Lecture notes: how single positions shape a binder for UPF0102 protein ISS27_00115

The target is UPF0102 protein ISS27_00115, a bacterial protein; the sequence shown may be one domain of it.

Target sequence: MVVVFCTGRVSPVSKERLRLATCTESMAAEFLQKNGYRIIARNYRCGFGEIDIIASERRTICFVEVKARRSARFGLPEEAITDLKKRHITKTALAYLKDKKLNSQKLRFDVLSITYLDQRPQIRLIRDAFSLGGHYSY

Starting binder sequence: MLTFFEVFFLLAKELLSEFRKARRKFKKNPKYRKFLRKHEKYYKKLEDFLEKYPNSEYISDDIIKLLFKFFNYYDEFEDYFKENFEDFFDE

In silico complex, binder last:
């Protein structure tokens, strides 16, 4: 079982599972920073939904969904983001941009996939992982 | 990658399409027609917006506020149909 959590603070020092959840959050942020992202906000929430990480890459505001799972040895394959989830992420992103007066910026939706293999995570960054309105774009 | 207005416009079109599908599918069902009519004013405002500003890069703050109100009412629509009509969004 894997718990996904993005924070730099560790409260219960002696609990290995809480450390893994905290490490996932820190690992996601550190990975993004090493890959040219600047973290703007974490765990942004509004009435439409939640966004795990908001960051910039060059001049693009990136709304990052962090997905984590344990090795497939005992689990299901990584699940795709549903259309409903994509809509909620998109509404939340638009609300964020309006609230911060960043609505002149380009935006992108990214996914950071973390798979724990034994005690070593594999991290895959998927830039531009989804967009809305595909069935009207042909 | 897209601009704020491009994403906003695409989302509005998708939501309008889903409302039109629901209207076609349930137009003869009195229970569902009553629910859809309750939200008709927001649907009509969204249609008028899309006809007037089909490719605009300039959207006033008033229109942005109206569209966010529509997003809230669409969440109510989505929740209602998901809870009562399991396969509505499969089409």
């Amino acid at each position: 079982m894997v718990v996904v959590f993005c924070t730099g603070r560790v409260s219960p020092v002696s609990k290995e599972r809480l450390r893994l959840a905290t490490c996932t959050e820190s690992m996601a942020a550190e990975f993004l920073q090493k890959n040219g992202y600047r973290i703007i906000a974490r765990n942004y929430r509004c009435g439409f939904g939640e966004i795990d990480i908001i960051a910039s890459e060059r001049r693009t505001i990136c709304f990052v969904e962090v997905k984590a799972r344990r090795s497939a040895r005992f689990g299901l394959p990584e699940e795709a983001i549903t259309d409903l989830k994509k809509r909620h992420i998109t509404k939340t992103a638009l609300a964020y941009l309006k609230d911060k007066k960043l609505n002149s910026q380009k935006l992108r939706f990214d996914v950071l996939s973390i798979t724990y293999l034994d005690q070593r995570p594999q991290i895959r960054l998927i830039r531009d992982a989804f967009s809305l309105g595909g069935h009207y774009s042909y | 990658m897209l601009t704020f207005f491009e994403v906003f416009f695409l989302l509005a079109k998708e939501l309008l399409s889903e409302f039109r599908k629901a209207r076609r599918k349930f137009k003869k069902n009195p229970k569902y027609r009553k629910f859809l009519r309750k939200h008709e004013k927001y649907y009509k405002k969204l249609e008028d917006f899309l006809e007037k500003y089909p490719n605009s890069e300039y959207i006033s703050d008033d229109i942005i506020k109206l569209l966010f109100k529509f997003f809230n009412y669409y969440d109510e629509f989505e929740d209602y149909f998901k809870e009562n009509f399991e396969d509505f969004f499969d089409e």

Every structure and every binding outcome below was computed, not measured in a laboratory.

1. Step 1 tests p.Leu2Asp + p.Ile64Thr. There is reason to expect that this pair makes binding to the target neither stronger nor weaker. Leu2, in the loop before helix 1, pairs its backbone with the backbone of target Leu107, and Asp2 keeps that hydrogen bond. On helix 3, Thr64 still packs against target Lys98, as Ile64 did. The retained contacts may explain the tie. The parent sequence stays unchanged.

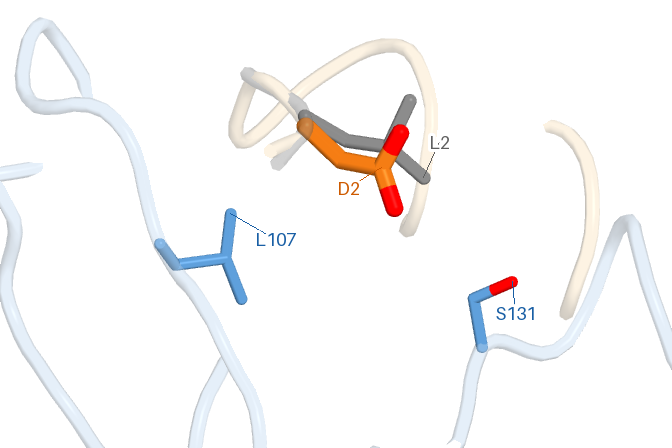
Close-up of p.Leu2Asp near target Leu107 and Ser131, with the old side chain in gray, the new one in orange and the target's residues in blue. Throughout, dashed lines are the polar contacts of just the one model drawn; the text counts only contacts that most of the models share.

2. Step 2 tests p.Lys13Glu + p.Glu18His + p.Tyr58Asp. Carrying these mutations, the binder is predicted to form an interaction with the target that matches that of the parent sequence. Lys13 and Glu18 lie on helix 1, Tyr58 in a loop. None has a firm target contact before, and His18 only grazes target Arg87 after. Nearby, Glu14 loses its salt bridge with Arg87, so the contacts alone do not account for the tie. The parent sequence is kept.

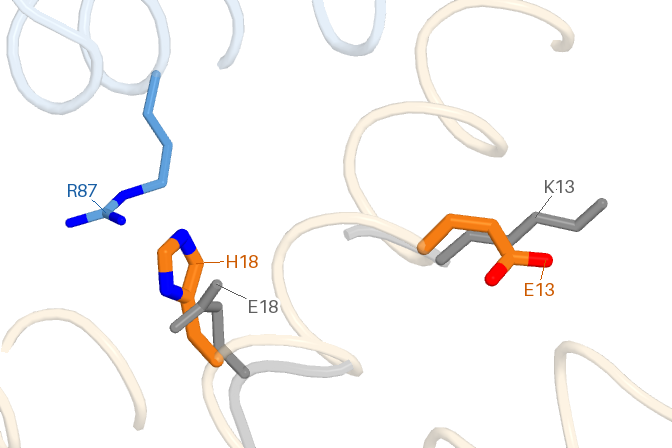
Close-up of p.Lys13Glu and p.Glu18His near target Arg87.

3. Step 3 tests p.Leu2Val + p.Glu78Asp. In this binder, the pair is predicted to reduce binding. Val2 keeps the backbone hydrogen bond to target Leu107 and also packs on that residue. On helix 3, Glu78 forms a salt bridge with target Arg87 and packs on target Leu84; Asp78 does neither. Aspartate has the same charge but a shorter side chain, which may be why the contact is lost. The parent sequence is kept.

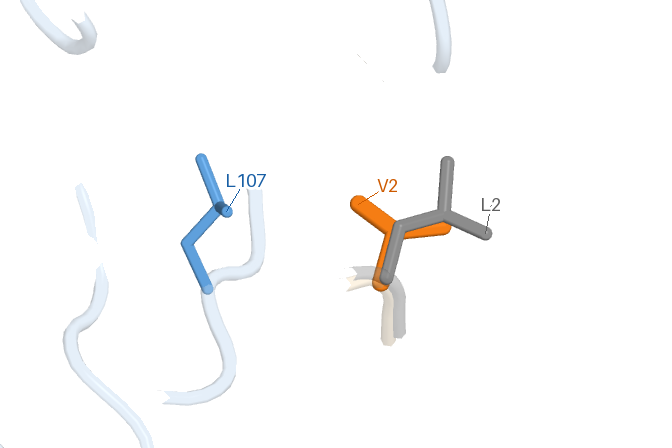
Close-up of p.Leu2Val near target Leu107.

4. Step 4 tests p.Val7Gln + p.Leu11His, both on helix 1. There is reason to expect that this pair makes binding to the target much weaker. Val7 packs on target Leu94 and Leu107, and Leu11 on target Arg87, Lys91 and Leu132. With Gln7 and His11, the model finds no placement it can trust, so the new contacts cannot be read. Polar side chains probably suit this largely greasy surface poorly. The parent sequence is kept.

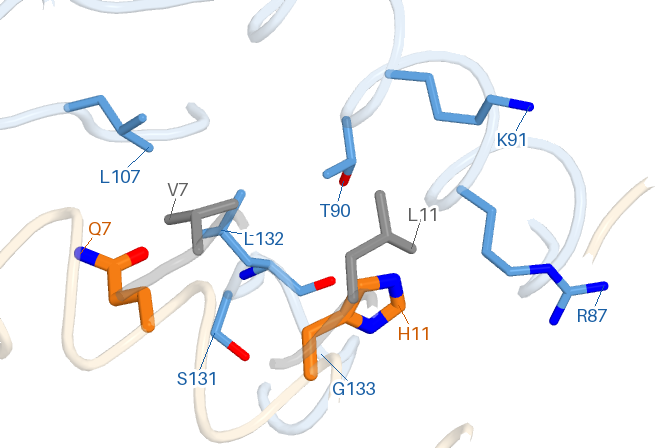
Close-up of p.Val7Gln and p.Leu11His, with target residues including Lys91, Leu107 and Leu132.

5. Step 5 tests p.Val7Leu + p.Leu10His + p.Phe71Met. Carrying these mutations, the binder is predicted to form an interaction with the target that is stronger than that of the parent sequence. Leu7 keeps target Leu94 and Leu107 and adds Thr90, Ala93 and Phe109, plausibly because leucine is larger than valine. His10 now packs on target Leu132, which Leu10 only brushed. Met71, on helix 3, keeps target Phe48 and Lys91 but gives up Leu94. The gain belongs to the trio, and all three mutations enter the parent sequence.

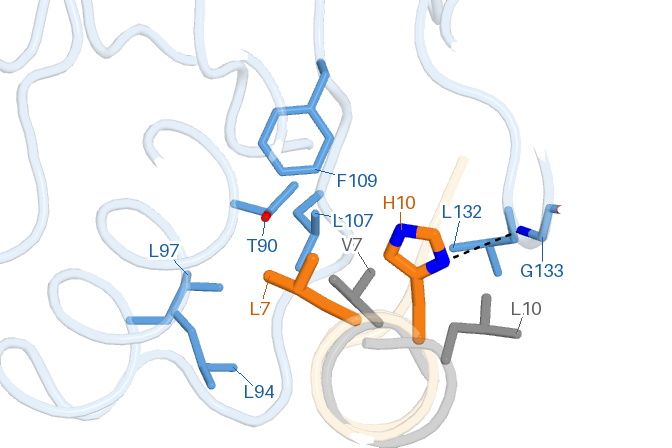
Close-up of p.Val7Leu and p.Leu10His, with target residues including Leu94, Leu107 and Leu132.

6. Step 6 tests p.Phe4Tyr + p.Leu11Pro + p.Asn72Asp. In this binder, the trio is predicted to reduce binding sharply. Phe4 packs on target Leu94, Leu97 and Asn103, and Leu11 on target Thr90, Lys91 and Leu94, both from helix 1. The model offers no reliable placement for the variant. Proline fits poorly inside a helix, so Pro11 may disturb helix 1, though the trio was not separated. The parent sequence is kept.

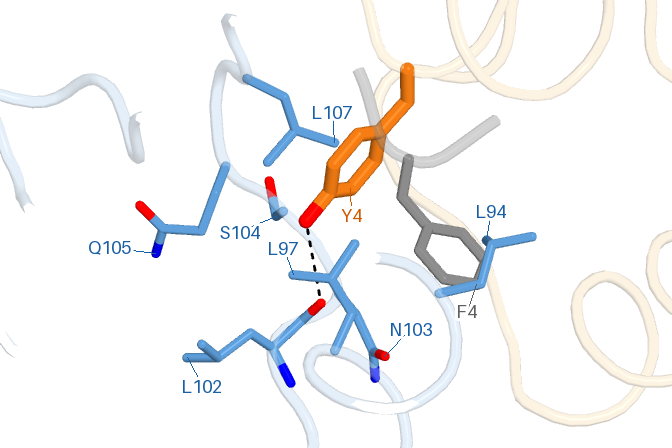
Close-up of p.Phe4Tyr, with target residues including Leu94, Leu97 and Asn103.

7. Step 7 tests p.Arg24Glu + p.Pro54Glu. There is reason to expect that this pair makes binding to the target stronger. Arg24 lies on helix 1 and Pro54 in a loop, and neither position touches the target before or after the change. The contacts therefore do not explain the gain, and nothing shows which mutation matters. Both enter the parent sequence.

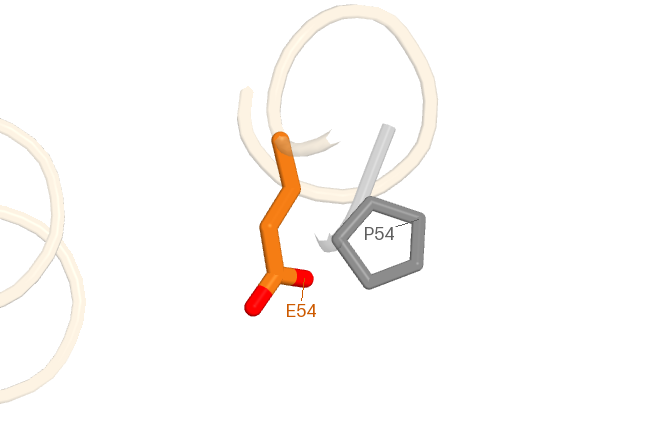
Close-up of p.Pro54Glu, with no target residue close enough to be drawn.

8. Step 8 tests p.Leu2Ala + p.His10Arg. Carrying these mutations, the binder is predicted to form an interaction with the target that is weaker than that of the parent sequence. Leu2 now packs on target Leu107, Phe109 and Leu132; Ala2 keeps only its backbone hydrogen bond to Leu107. Arg10 trades packing on Leu132 for a hydrogen bond to target Ser131. Alanine's small size may leave this greasy patch uncovered, although Arg10 could also contribute. The parent sequence is kept.

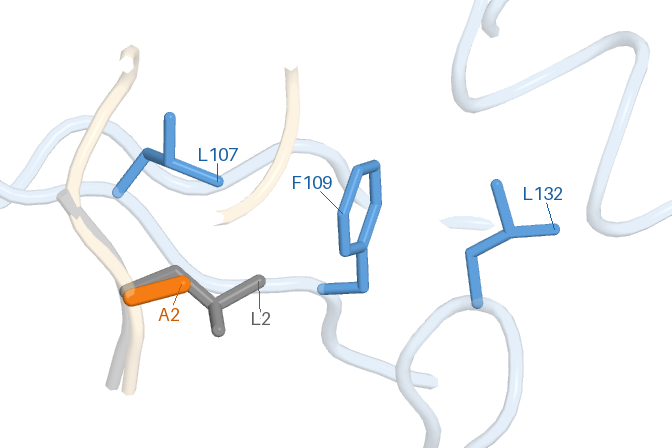
Close-up of p.Leu2Ala near target Leu107, Phe109 and Leu132.

9. Step 9 tests p.Phe8Tyr + p.Leu11Met, both on helix 1. In this binder, the pair is predicted to reduce binding. Tyr8 still packs on target Leu94, as Phe8 did. Met11 keeps Leu11's contacts with target Thr90, Lys91 and Leu94 and adds Arg87. Counting neighbours would suggest no harm, so the contacts do not explain this result. The parent sequence is kept.

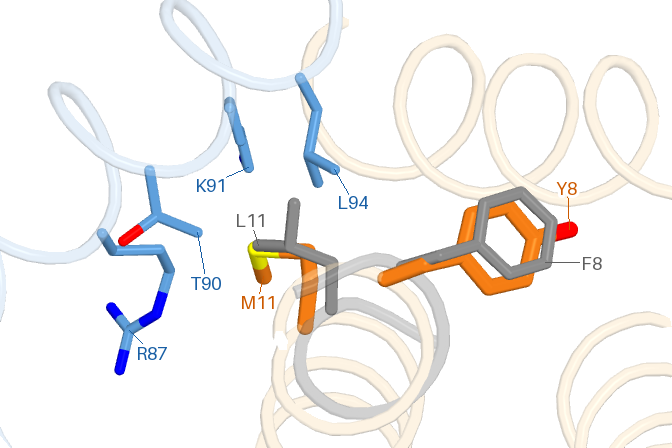
Close-up of p.Phe8Tyr and p.Leu11Met near target Arg87, Thr90, Lys91 and Leu94.

10. Step 10 tests p.Leu2Ile + p.Phe68Leu + p.Asp90Asn. There is reason to expect that this trio makes binding to the target neither stronger nor weaker. Ile2 keeps the backbone bond to target Leu107 and packs on Leu107 and Leu132, losing only Phe109. On helix 3, Leu68 holds all of Phe68's partners: target Phe48, Leu94, Ala95 and Lys98. Position 90 touches nothing. Swapping one nonpolar side chain for another may be why little changes. The parent sequence is kept.

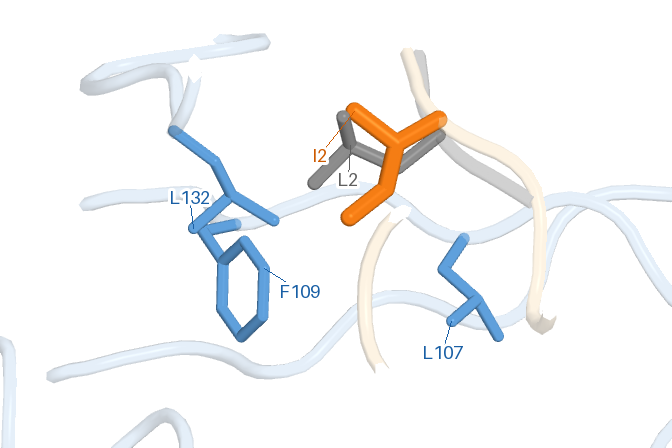
Close-up of p.Leu2Ile near target Leu107, Phe109 and Leu132.

11. Step 11 tests p.Leu7Phe + p.Leu11Arg. Carrying these mutations, the binder is predicted to form an interaction with the target that is much weaker than that of the parent sequence. Phe7 keeps every contact of Leu7 and adds target Leu97 and Leu132. Arg11, however, replaces Leu11's packing on target Thr90, Lys91 and Leu94 with a position close to target Arg87. Two positive charges repel, a likely part of the problem. The parent sequence is kept.

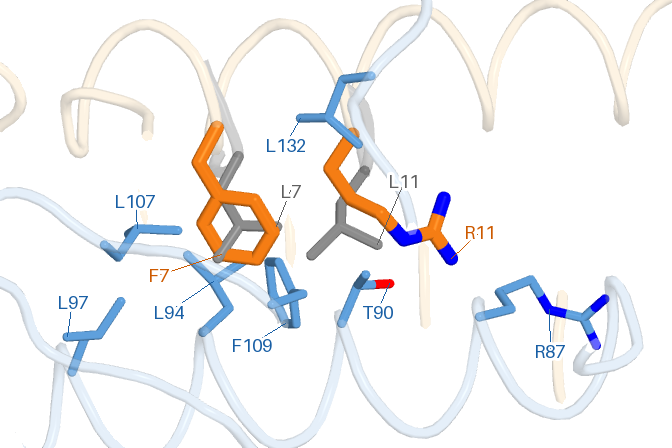
Close-up of p.Leu7Phe and p.Leu11Arg, with target residues including Arg87, Leu94 and Leu107.

12. Step 12 tests p.His10Tyr + p.Leu11Tyr + p.Phe68Tyr. In this binder, the trio is predicted to reduce binding sharply. Tyr10 and Tyr11 keep the listed contacts of the residues they replace. Tyr68 gains a side-chain hydrogen bond to the backbone of target Leu94 but loses packing on target Phe48 and Ala95. Tyrosine's polar hydroxyl may fit this nonpolar patch less well, but the trio was not separated. The parent sequence is kept.

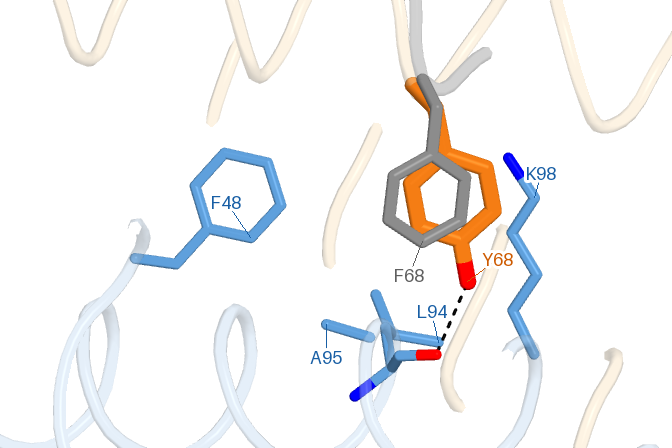
Close-up of p.Phe68Tyr near target Phe48, Leu94, Ala95 and Lys98.

13. Step 13 tests p.Leu11Tyr + p.Glu14Leu, both on helix 1. There is reason to expect that this pair makes binding to the target weaker. Tyr11 retains target Thr90, Lys91 and Leu94 and adds Arg87. Leu14 packs on Arg87, which Glu14 merely grazed. More contact does not help here; one possible reason is that Leu14 removes a negative charge near the positive Arg87. The parent sequence is kept.

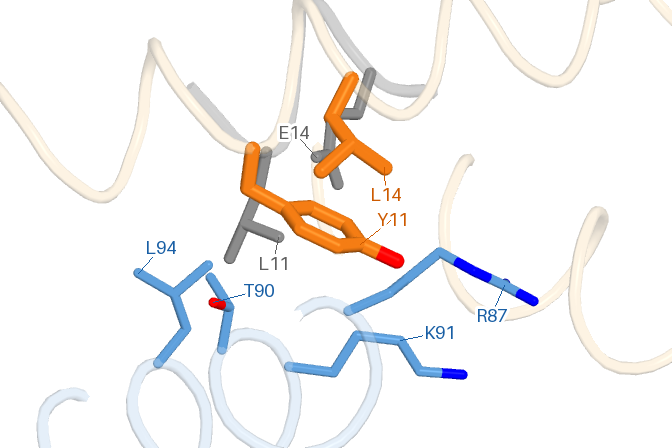
Close-up of p.Leu11Tyr and p.Glu14Leu near target Arg87, Thr90, Lys91 and Leu94.

14. Step 14 tests p.Thr3Asp + p.Glu6Val + p.Ile64Thr. Carrying these mutations, the binder is predicted to form an interaction with the target that is weaker than that of the parent sequence. In the opening loop, Thr3 packs on target Lys106, whereas Asp3 only skims target Gln105 and Leu107. Met1 also loses its backbone hydrogen bond to target Asp128. Position 6 has no steady contact, and Thr64 still packs on target Lys98. The losses around the loop may explain the drop. The parent sequence is kept.

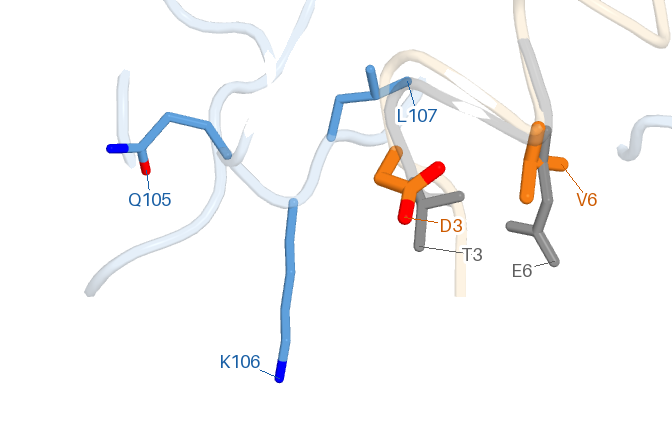
Close-up of p.Thr3Asp and p.Glu6Val near target Gln105, Lys106 and Leu107.

15. Step 15 tests p.Met1His + p.Phe4Arg + p.Glu18Val. In this binder, the trio is predicted to reduce binding sharply. Arg4 keeps target Asn103, adding a side-chain hydrogen bond to its backbone, but abandons target Leu94 and Leu97. His1 loses the backbone bond to target Asp128, and Val18 loses Glu18's salt bridge with target Arg87. A charged side chain probably suits the leucines at position 4 poorly. The parent sequence is kept.

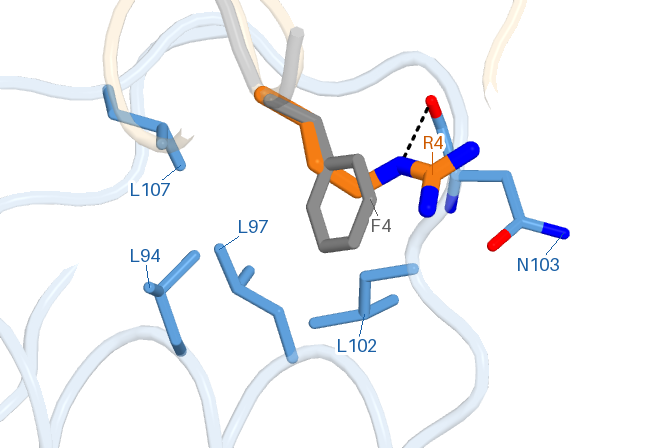
Close-up of p.Phe4Arg, with target residues including Leu94, Leu97 and Asn103.

16. Step 16 tests p.Phe68Leu + p.Asn72Met, both on helix 3. There is reason to expect that this pair makes binding to the target stronger. Leu68 keeps target Phe48, Leu94, Ala95 and Lys98. Asn72 barely reaches target Phe48, while Met72 packs on both Phe48 and Gly47, perhaps because methionine is longer and less polar. Asp61 also regains a salt bridge with target Lys98. Both mutations enter the parent sequence.

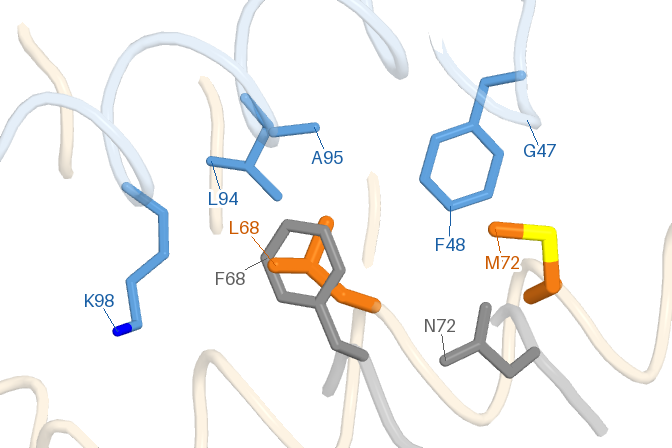
Close-up of p.Phe68Leu and p.Asn72Met near target Gly47, Phe48, Leu94, Ala95 and Lys98.

17. Step 17 tests p.Phe4Met + p.Leu7Pro. Carrying these mutations, the binder is predicted to form an interaction with the target that is much weaker than that of the parent sequence. Phe4 packs on target Leu94, Leu97 and Asn103, and Leu7 on target Thr90, Ala93, Leu94, Leu107 and Leu132. The model cannot place the variant with confidence. Proline within helix 1 is a plausible cause, but Met4 is not cleared. The parent sequence is kept.

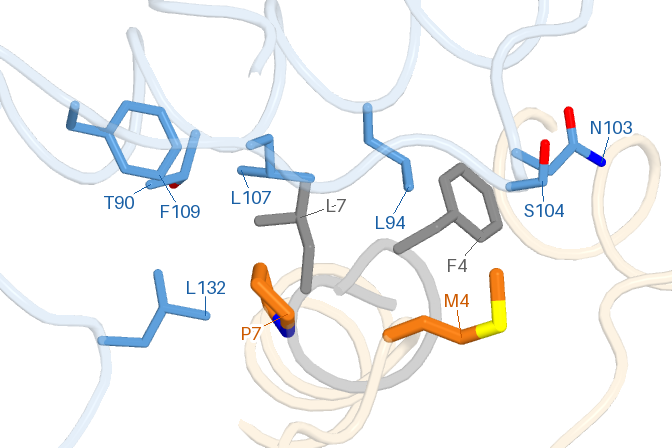
Close-up of p.Phe4Met and p.Leu7Pro laid onto the earlier design's pose, with target residues including Leu94, Asn103 and Leu107.

18. Step 18 tests p.Leu7Asn + p.Lys13Arg. In this binder, the pair is predicted to reduce binding sharply. Asn7 keeps only target Leu132 of Leu7's five partners. The whole binder shifts, and Leu2 loses its backbone bond to target Leu107. Position 13 touches nothing before or after. Asparagine's polarity and smaller size probably suit this nonpolar pocket badly. The parent sequence is kept.

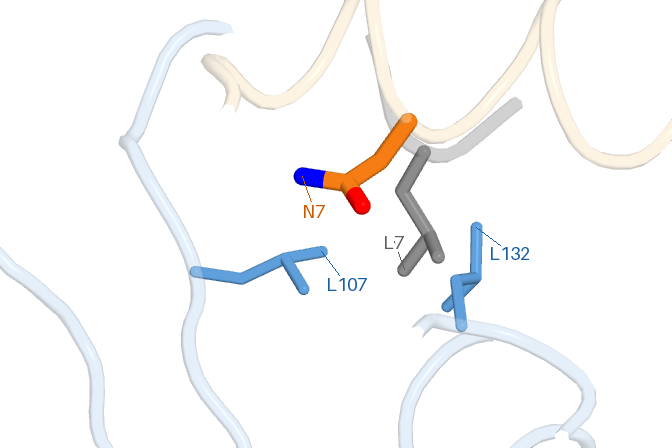
Close-up of p.Leu7Asn near target Leu107 and Leu132, with the old binder laid onto the new pose.

19. Step 19 tests p.Glu18His + p.Ile64Val. There is reason to expect that this pair makes binding to the target neither stronger nor weaker. His18 packs on target Arg87, which Glu18 only grazed, and Val64 stays on target Lys98 as Ile64 did. The side chain of His10 moves its hydrogen bond from the backbone of target Leu132 to that of Gly133. These modest changes may simply balance. The parent sequence is kept.

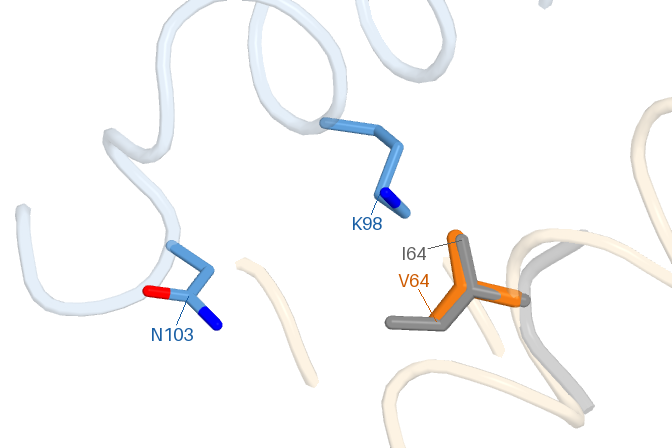
Close-up of p.Ile64Val near target Lys98 and Asn103.

The overall best is the design from step 16, predicted to bind far better than the starting binder. It carries p.Val7Leu + p.Leu10His + p.Arg24Glu + p.Pro54Glu + p.Phe68Leu + p.Phe71Met + p.Asn72Met.

Final binder sequence: MLTFFELFFHLAKELLSEFRKAREKFKKNPKYRKFLRKHEKYYKKLEDFLEKYENSEYISDDIIKLLLKFMMYYDEFEDYFKENFEDFFDE

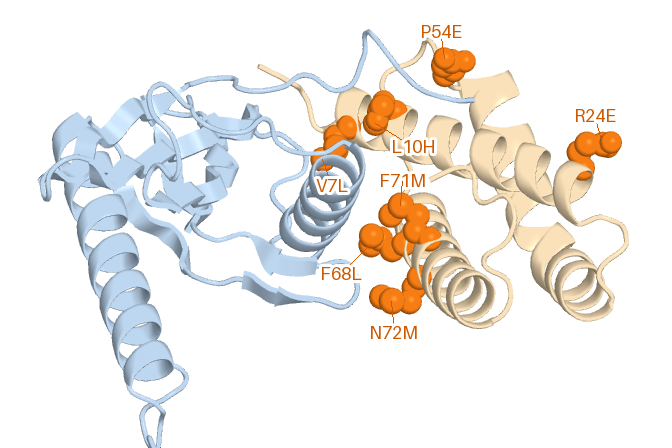
The whole final complex, with the target in pale blue, the binder in pale orange and the side chains that differ from the start as orange spheres.

What this target wants from a binder

The predictions favor a nonpolar face on helix 1. Phe4, Leu7 and Leu11 cover target Leu94 and its neighbours, and every replacement tried for Phe4 or Leu11 belongs to a weaker combination. At position 7, leucine appears in the stronger design, while glutamine, asparagine, proline and phenylalanine all appear in much weaker ones. Because these mutations came in company, the individual blame remains uncertain.

On helix 3, the predictions favor Leu68, Met71 and Met72 around target Phe48. Leucine and phenylalanine both seem workable at position 68, while tyrosine appears only in a much weaker trio. Position 64 looks tolerant: threonine and valine each occur in a tie, though threonine also occurs in a weaker trio.

In the opening loop, the backbone bond from residue 2 to target Leu107 is worth keeping. It survives several side chains there, but alanine, which loses the packing, falls in a weaker pair.

Target Arg87, Lys91 and Lys98 make acidic partners sensible: Asp61 and Asp75 form salt bridges in the final model, and Glu14 lies against Arg87. The predictions advise against adding positive charge beside Arg87, polar groups in the leucine-rich patch, or proline within helix 1. Glu24 and Glu54 are worth keeping as a pair, though their benefit is unexplained.